The target, small ribosomal subunit protein bS6 from a Clostridiaceae bacterium: MVMNKYETMYIISPTVDDEQGKALVEKFNNLISEHGELEKVEEWGRKKLAYEVQDQKEGYYVLLYFSANPEFPAELERNFKINENILKYLILNKED

The starting binder, a nanobody: EVQLVESGGGLVQAGGSLRLSCVASGIYWRNSLYAWYRQPPGNERDWVATIFSSFTEYADSVKGRFTVSRDNAKNTLYLQMNSLEPEDTATYYCWDDDNDIWGQGTLVTVSS

Folding the sequences together gives this model.
Amino acid sequence: MVMNKYETMYIISPTVDDEQGKALVEKFNNLISEHGELEKVEEWGRKKLAYEVQDQKEGYYVLLYFSANPEFPAELERNFKINENILKYLILNKED
Amino acid sequence: EVQLVESGGGLVQAGGSLRLSCVASGIYWRNSLYAWYRQPPGNERDWVATIFSSFTEYADSVKGRFTVSRDNAKNTLYLQMNSLEPEDTATYYCWDDDNDIWGQGTLVTVSS
Repeated sequence: MVMNKYETMYIISPTVDDEQGKALVEKFNNLISEHGELEKVEEWGRKKLAYEVQDQKEGYYVLLYFSANPEFPAELERNFKINENILKYLILNKED
Repeated sequence: EVQLVESGGGLVQAGGSLRLSCVASGIYWRNSLYAWYRQPPGNERDWVATIFSSFTEYADSVKGRFTVSRDNAKNTLYLQMNSLEPEDTATYYCWDDDNDIWGQGTLVTVSS
């Protein structure tokens, strides 16, 4: 059994209300827990960038640390991509 | 009171390198997004690089040449600038997103 450690961040649209935002955070926490071990969740909160420039997004920033098999990041990425309220995401393999 | 103080600017020839520092004073260093911006003479302030947790991002104009990093023990943010070009001439600012605080800036002049 091969488990790699990952760190991921995603940004929830600033137009999402608190209840919908909480539901999204729970959705991704549950998704990761179903496919691996969710080790830490850090809600960094609402960030406002002084200027909108390349790849910078205003929104609600969430940071997750987890362990999972190497096939899971592709599934996580798919789940981020299909959700209109996820403005941006990054997944880092801590083993690389 | 939270303050950011940049240093390390100066005059450098094209192709050279400089390392800028941004020292945060005050209680709350951790768990914020930090960024470097620059303001070329007579122009608007432009984004350069961002660091939060293990993630870094760079403007296309500086990718491969600049590296942002931090030393949490010293409450210091760094910008390593290599292969400098005259177009990099600007006042460089660090910025703390959570507190909406800017440093006073440090001038970098790149001569041809």

The site lay on the target's β-strands and adjoining loops. It combined nonpolar side chains, including Met9, Trp44, Leu90 and Leu92, with charged ones such as Glu7, Glu42, Lys47 and Lys48. Residues are numbered sequentially along each chain, not by an antibody scheme.

All structures and binding changes described here were computed from modelled interfaces, not measured. Each candidate was built from and compared with the parent sequence, meaning the best design up to that point.

The first candidate changed Phe55 to Trp in the binder's CDR2 and was predicted to be damaging. Phenylalanine had rested against the target's Glu7, Thr8, Met9, Leu63, Leu90 and Leu92. With tryptophan, no reliable binding arrangement emerged, perhaps because the double ring was too bulky for this patch. The mutation was dropped.

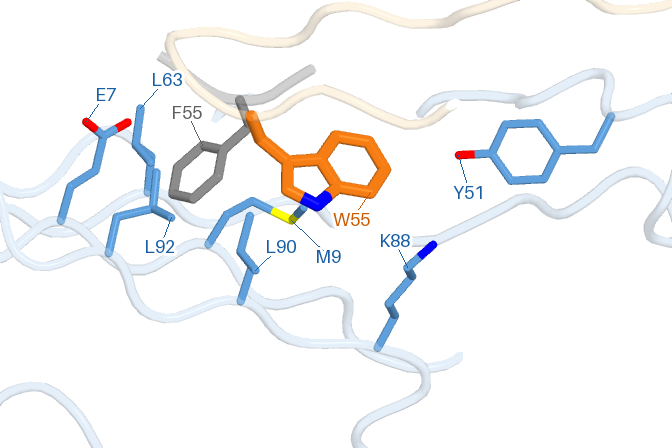
Phe55 to Trp near the target's Met9, Leu90 and Leu92, with the old side chain in gray, the new one in orange and target residues in blue. Each close-up shows one of several predicted models, with close polar atoms joined by dashes; the text goes by what most predictions agree on, which may be fewer bonds.

Ser54 to Ile in CDR2, paired with Asp98 to Ile in CDR3, was also predicted to be damaging. The serine had hydrogen-bonded to the target's Glu7 and Lys94, and the aspartate had formed a salt bridge with its Lys47. Isoleucine's side chain can do neither. The complex could not be modelled with confidence, and the pair was discarded without either mutation being singled out.

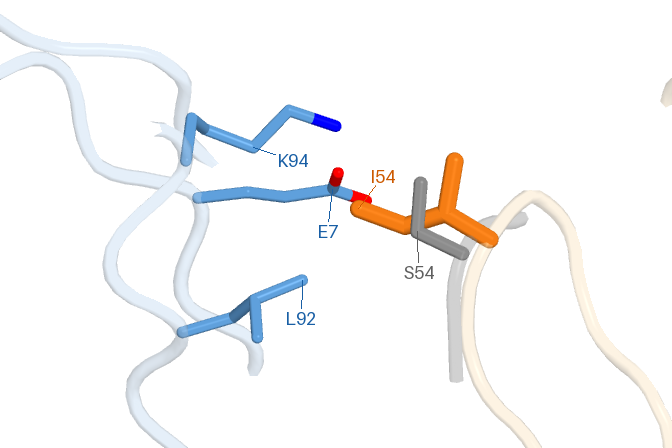
Ser54 to Ile, superimposed on the parent's pose, beside the target's Glu7, Leu92 and Lys94.

Changing Phe52 to Ile in CDR2 was predicted to be advantageous. Both side chains touched the target's Met9, Trp44 and Tyr61, so the contacts did not explain the gain. A compact, branched hydrocarbon may simply have fitted among them more easily than a rigid ring. Ile52 entered the parent sequence.

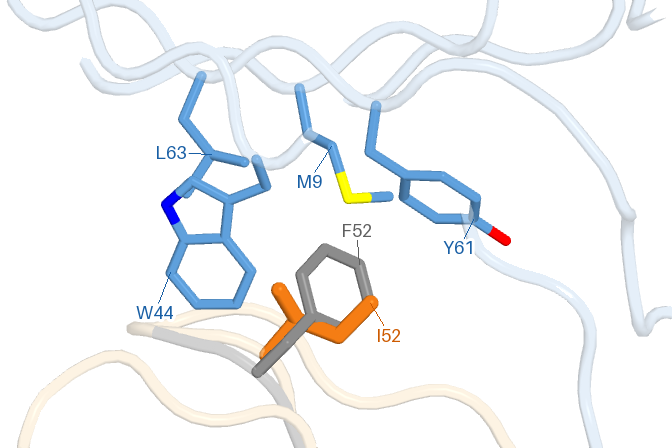
Phe52 to Ile among the target's Met9, Trp44, Tyr61 and Leu63.

The next candidate combined Asn31 to Arg in CDR1 with Asp97 to Asn in CDR3, and the prediction was advantageous. Asn31 had touched only the target's Trp44. The longer, positive arginine kept that contact and reached Glu42 to form a salt bridge, while its backbone hydrogen-bonded to Lys47. Neutral Asn97 gave up a salt bridge with the target's Lys47 but lay against Lys47 and Lys48, hydrogen-bonding to the latter's backbone. The binder's Tyr37 also gained a hydrogen bond to the backbone of the target's Ala50. Both mutations were kept, their separate contributions unknown.

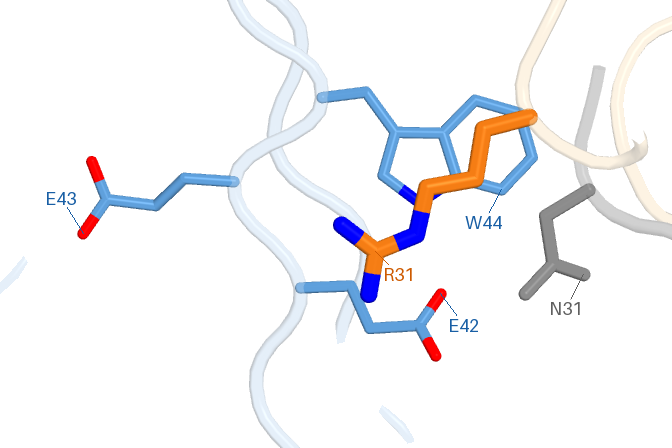
Asn31 to Arg beside the target's Glu42, Glu43 and Trp44.

Phe55 to Ser was predicted to be severely damaging. The ring had covered the target's strand residues Glu7 to Met9 and Leu90 to Leu92, and without it the binder found no dependable position. A small, polar serine probably left this largely nonpolar surface uncovered. Phe55 stayed.

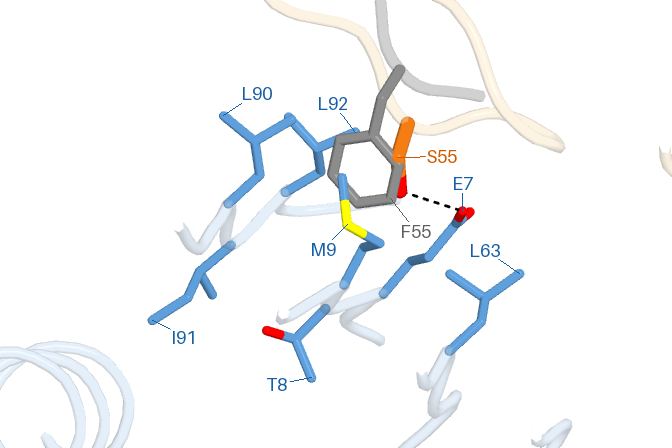
Phe55 to Ser over the target's Met9, Leu90, Ile91 and Leu92.

Arg31 to Lys was predicted to be tolerated, with little change either way. Lysine preserved the packing against the target's Trp44 and the backbone hydrogen bond to Lys47, but lost contact with Glu42. That salt bridge therefore seemed dispensable. With nothing gained, the parent sequence kept arginine.

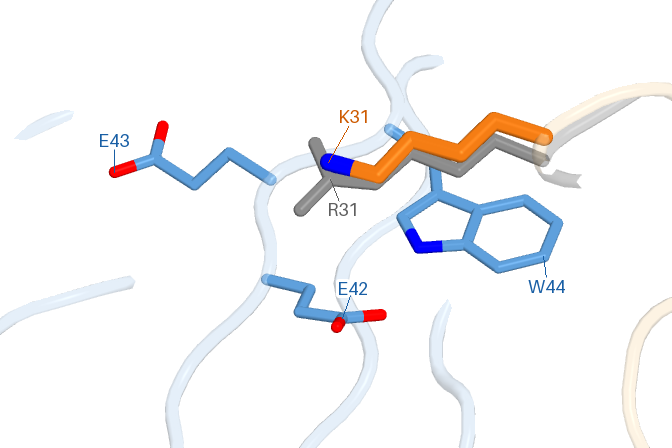
Arg31 to Lys near the target's Glu42 and Trp44.

In CDR1, Tyr34 to Leu was predicted to be advantageous and was carried forward. Neither residue made lasting contact with the target. The benefit may have come from packing within the nanobody, but the interface offered no explanation.

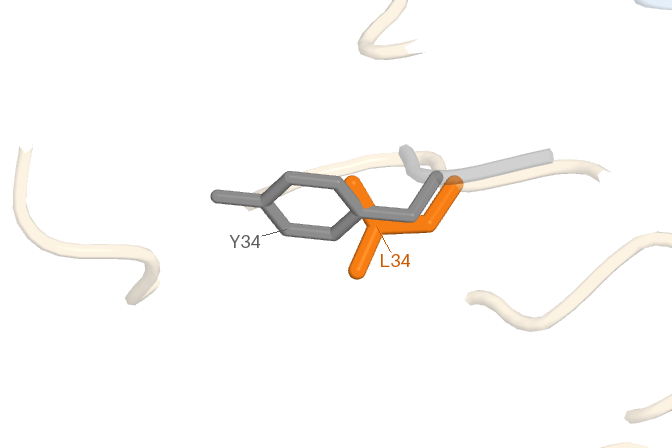
Tyr34 to Leu, with no target residue near enough to be shown.

Lengthening Asp98 to Glu was predicted to be tolerated, leaving binding about the same. The carboxylate still paired with the target's Lys47, suggesting that charge mattered more here than reach. Elsewhere, the binder's Arg31 lost its salt bridge to the target's Glu42, and Asn97 its packing against the target's Lys48. Asp98 was retained.

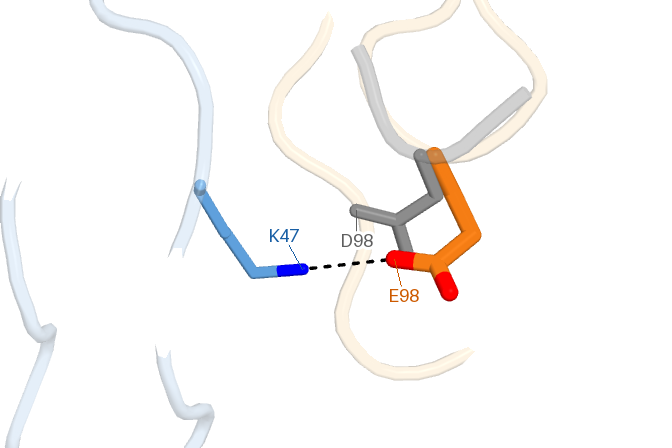
Asp98 to Glu beside the target's Lys47.

A charge reversal in CDR1, Arg30 to Asp, was predicted to be advantageous. Neither side chain engaged the target consistently, and the neighboring Arg31 even lost its salt bridge with the target's Glu42. Although the contacts left the improvement unexplained, Asp30 joined the parent sequence.

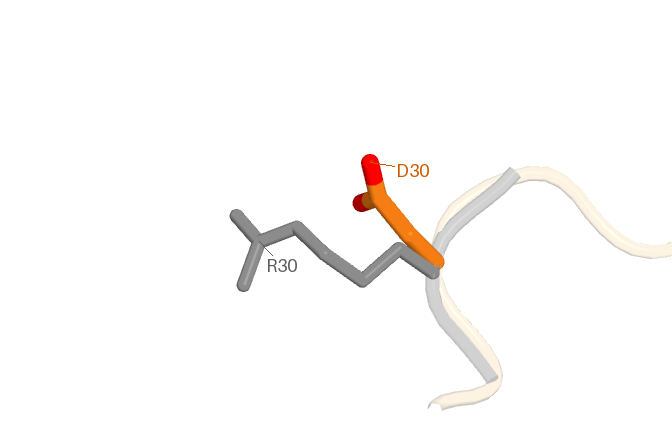
Arg30 to Asp, with no target residue close enough to appear.

The adjacent reversal, Arg31 to Glu, was predicted to be strongly damaging and was rejected. Glutamate still touched the target's Trp44, but it brought a negative charge close to Glu42, and the backbone hydrogen bond to Lys47 disappeared. The binder's Tyr37 also stopped packing against the target's Ala50. Since lysine had served without a salt bridge, repulsion was a likelier cause than the mere absence of an ion pair.

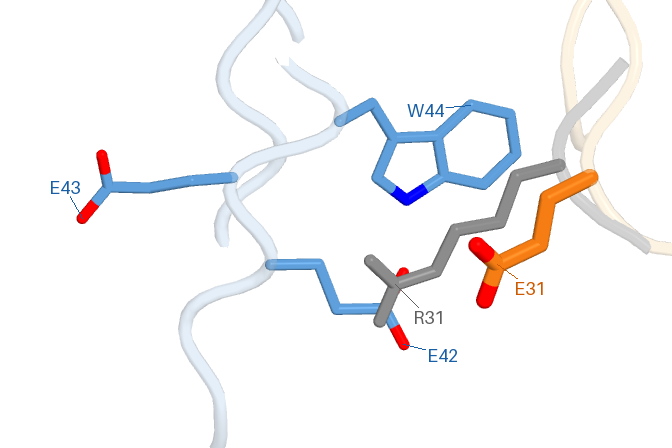
Arg31 to Glu next to the target's Glu42, Glu43 and Trp44.

For Asp98 to Trp, the predicted effect was heavily damaging. The indole lay against the target's Lys47 but could not replace the salt bridge. The interface also shifted: the binder's Trp47 and Thr50 gained hydrogen bonds to the backbone of the target's Ala50, while Arg31, Tyr37 and Ile52 lost interactions with the target's Lys47, Ala50 and Met9, respectively. Lost charge and added bulk may both have contributed. The aspartate remained.

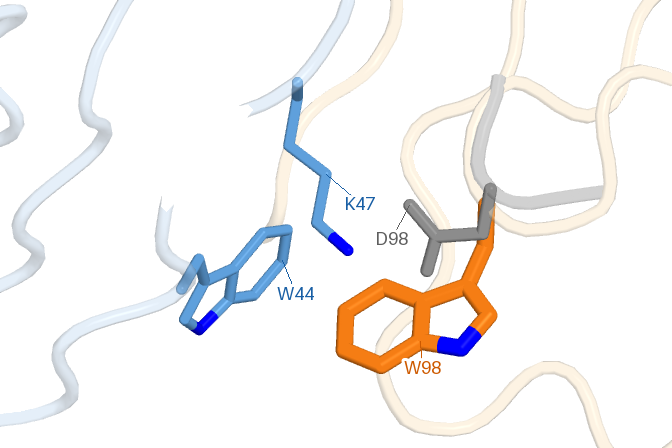
Asp98 to Trp near the target's Trp44 and Lys47.

Phe55 to Asn was predicted to be very damaging. Asparagine formed a hydrogen bond with the target's Glu7 and still touched Met9 and Leu90, but no longer reached Thr8, Ile91 or Leu92. The binder's Tyr37 also lost its packing on the target's Ala50. A polar bond was apparently poor compensation for nonpolar coverage, and the mutation was set aside.

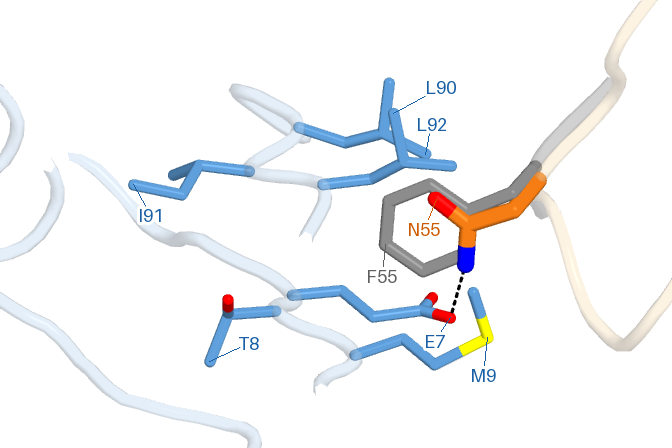
Phe55 to Asn among the target's Glu7, Met9, Leu90 and Leu92.

Together, Arg31 to Gly and Phe55 to Tyr were predicted to be severely damaging. Glycine removed the side chain that had rested on the target's Glu42 and Trp44, while tyrosine added a hydroxyl to the ring facing Met9 and Leu90. No trustworthy complex emerged, and either mutation could have been responsible. Neither was kept.

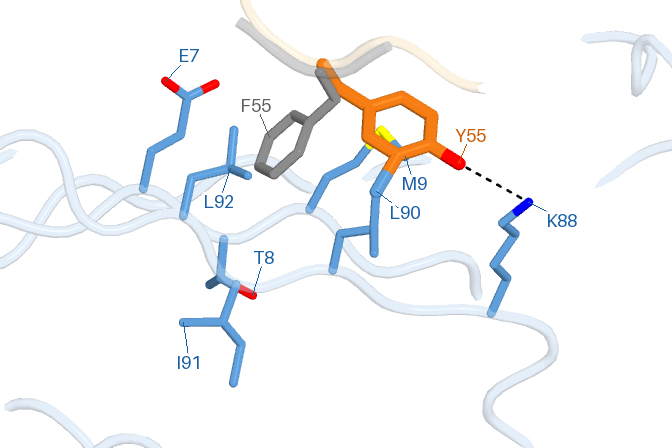
Phe55 to Tyr near the target's Glu7, Met9, Leu90 and Leu92.

Another candidate joined Ile52 to Leu with Ser54 to Arg and was predicted to be highly damaging. Leucine held on to the target's Trp44 and Tyr61 but lost Met9 and Lys47. Arginine exchanged serine's hydrogen bonds to the target's Glu7 and Lys94 for a salt bridge with Glu7, and the binder's Ser53 lost its own bond to that glutamate. Arg31 regained its salt bridge with the target's Glu42, yet the added ion pairs evidently did not offset the disturbance in CDR2. Both mutations were dropped.

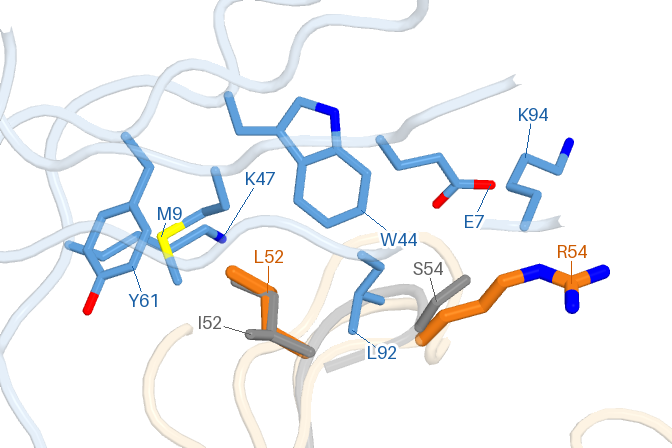
Ile52 to Leu and Ser54 to Arg, with the target's Glu7, Met9, Trp44, Tyr61 and Lys94.

Trimming Thr50 to Ser and Ile52 to Val, both in CDR2, was predicted to be tolerated, with no clear change. Serine, like threonine, only grazed the target's Ala50. Valine gave up the target's Lys47 and Tyr61 but still met Met9 and Trp44, which may have been the more important partners. The parent sequence was unchanged.

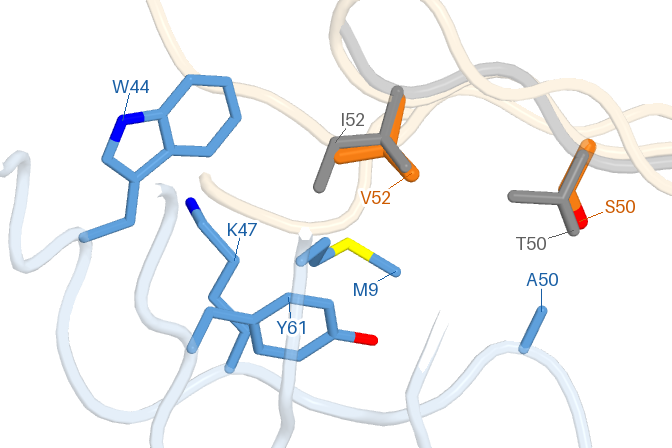
Ile52 to Val and Thr50 to Ser, with the target's Met9, Trp44, Ala50 and Tyr61.

Ser54 to Asn with Phe55 to Leu was predicted to be advantageous. Asn54 gave up the bond to the target's Lys94 and held Glu7 through both its side chain and its backbone. Leu55 covered the same target residues as phenylalanine, Glu7 to Met9 and Leu90 to Leu92, so an aromatic ring appeared unnecessary. The binder's Ile52 lost contact with the target's Lys47. Both mutations passed into the parent sequence, though neither could be credited alone.

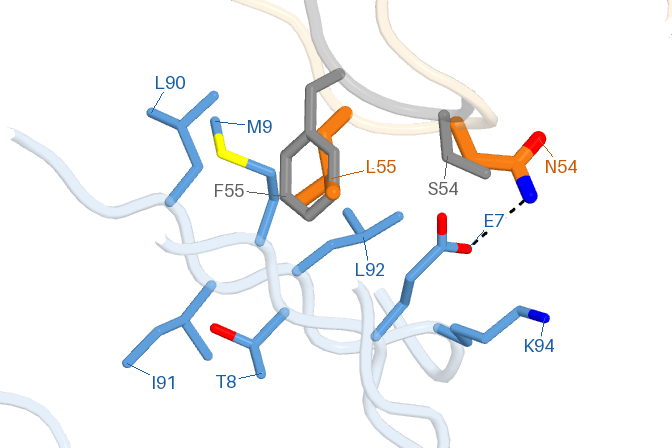
Phe55 to Leu and Ser54 to Asn, with the target's Glu7, Met9, Leu90, Leu92 and Lys94.

Ile52 to Thr was predicted to be strongly damaging. Threonine retained the target's Trp44 and Tyr61 but lost Met9 and Leu63. Valine, of nearly the same shape, had been tolerated alongside Ser50, so the polar hydroxyl was a plausible cause. The leucine-containing candidate had also lost Met9, hinting that this contact mattered. Isoleucine was kept.

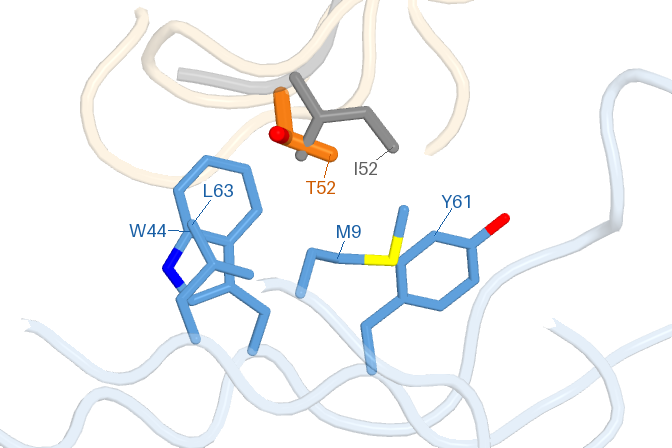
Ile52 to Thr among the target's Met9, Trp44, Tyr61 and Leu63.

The prediction for Leu55 to Tyr was severely damaging. Tyrosine hydrogen-bonded to the backbone of the target's Thr8 and Met9 and reached Leu63, but stopped packing against Glu7 and Ile91. The binder's Ser53 and the backbone of Asn54 both lost hydrogen bonds to the target's Glu7. Accommodating the longer, hydroxyl-tipped ring probably displaced the loop. Leucine stayed.

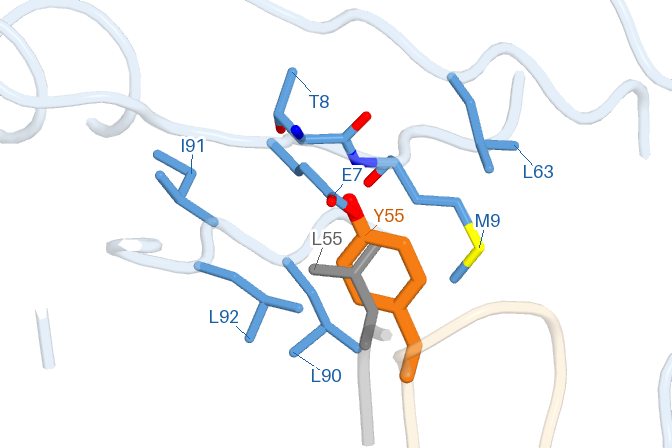
Leu55 to Tyr beside the target's Thr8, Met9, Leu63, Leu90 and Leu92.

Shortening Leu55 to Val was likewise predicted to be very damaging. Valine touched the target's Glu7, Met9 and Leu90 but fell short of Thr8, Ile91 and Leu92, as asparagine had. Nonpolar character was apparently insufficient without the length to span the patch. The mutation was not kept.

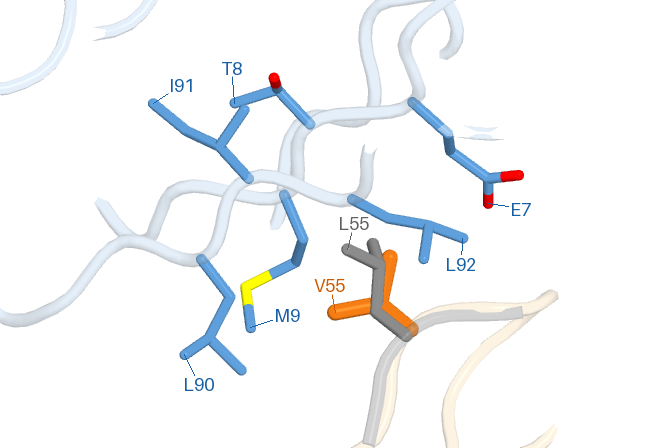
Leu55 to Val over the target's Glu7, Met9, Leu90 and Leu92.

The best design overall carried Asp30, Arg31, Leu34, Ile52, Asn54, Leu55 and Asn97. Its interface was modelled with confidence, and it was predicted to bind far better than the starting nanobody.

Its sequence: EVQLVESGGGLVQAGGSLRLSCVASGIYWDRSLLAWYRQPPGNERDWVATIISNLTEYADSVKGRFTVSRDNAKNTLYLQMNSLEPEDTATYYCWDNDNDIWGQGTLVTVSS

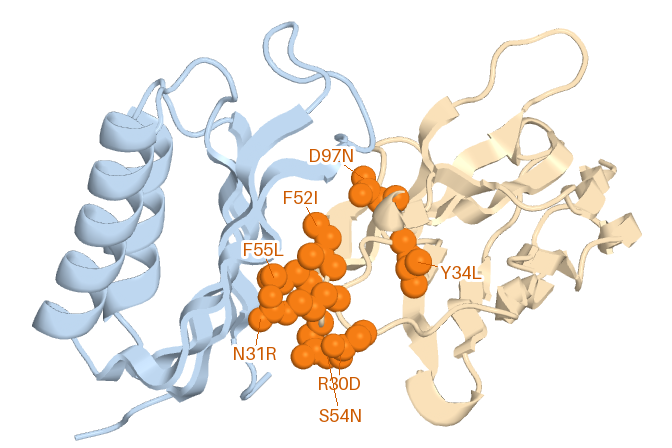
The whole final complex, with the target in pale blue, the binder in pale orange and the side chains that differ from the start as orange spheres.

Taken together, the predictions favored a closely fitted nonpolar center in CDR2. Binder position 55 needed leucine or phenylalanine to span the target's Met9, Leu90, Ile91 and Leu92. Position 52 was best served by isoleucine against the target's Met9 and Trp44, with valine a possible substitute. Beside them, small polar residues, Ser53 and Asn54, hydrogen-bonded to the target's Glu7.

Around that center, the predictions favored a positive side chain at binder position 31, near the target's Glu42 and Trp44, and an acidic one at 98, facing the target's Lys47. Asn97, introduced along with Arg31, lay against the target's Lys47 and Lys48, and Asp30 and Leu34 helped without steady target contact. The choices to avoid were short, polar or oversized side chains at 55, threonine at 52, a negative charge at 31, tryptophan at 98 and, less certainly, isoleucine or arginine at 54.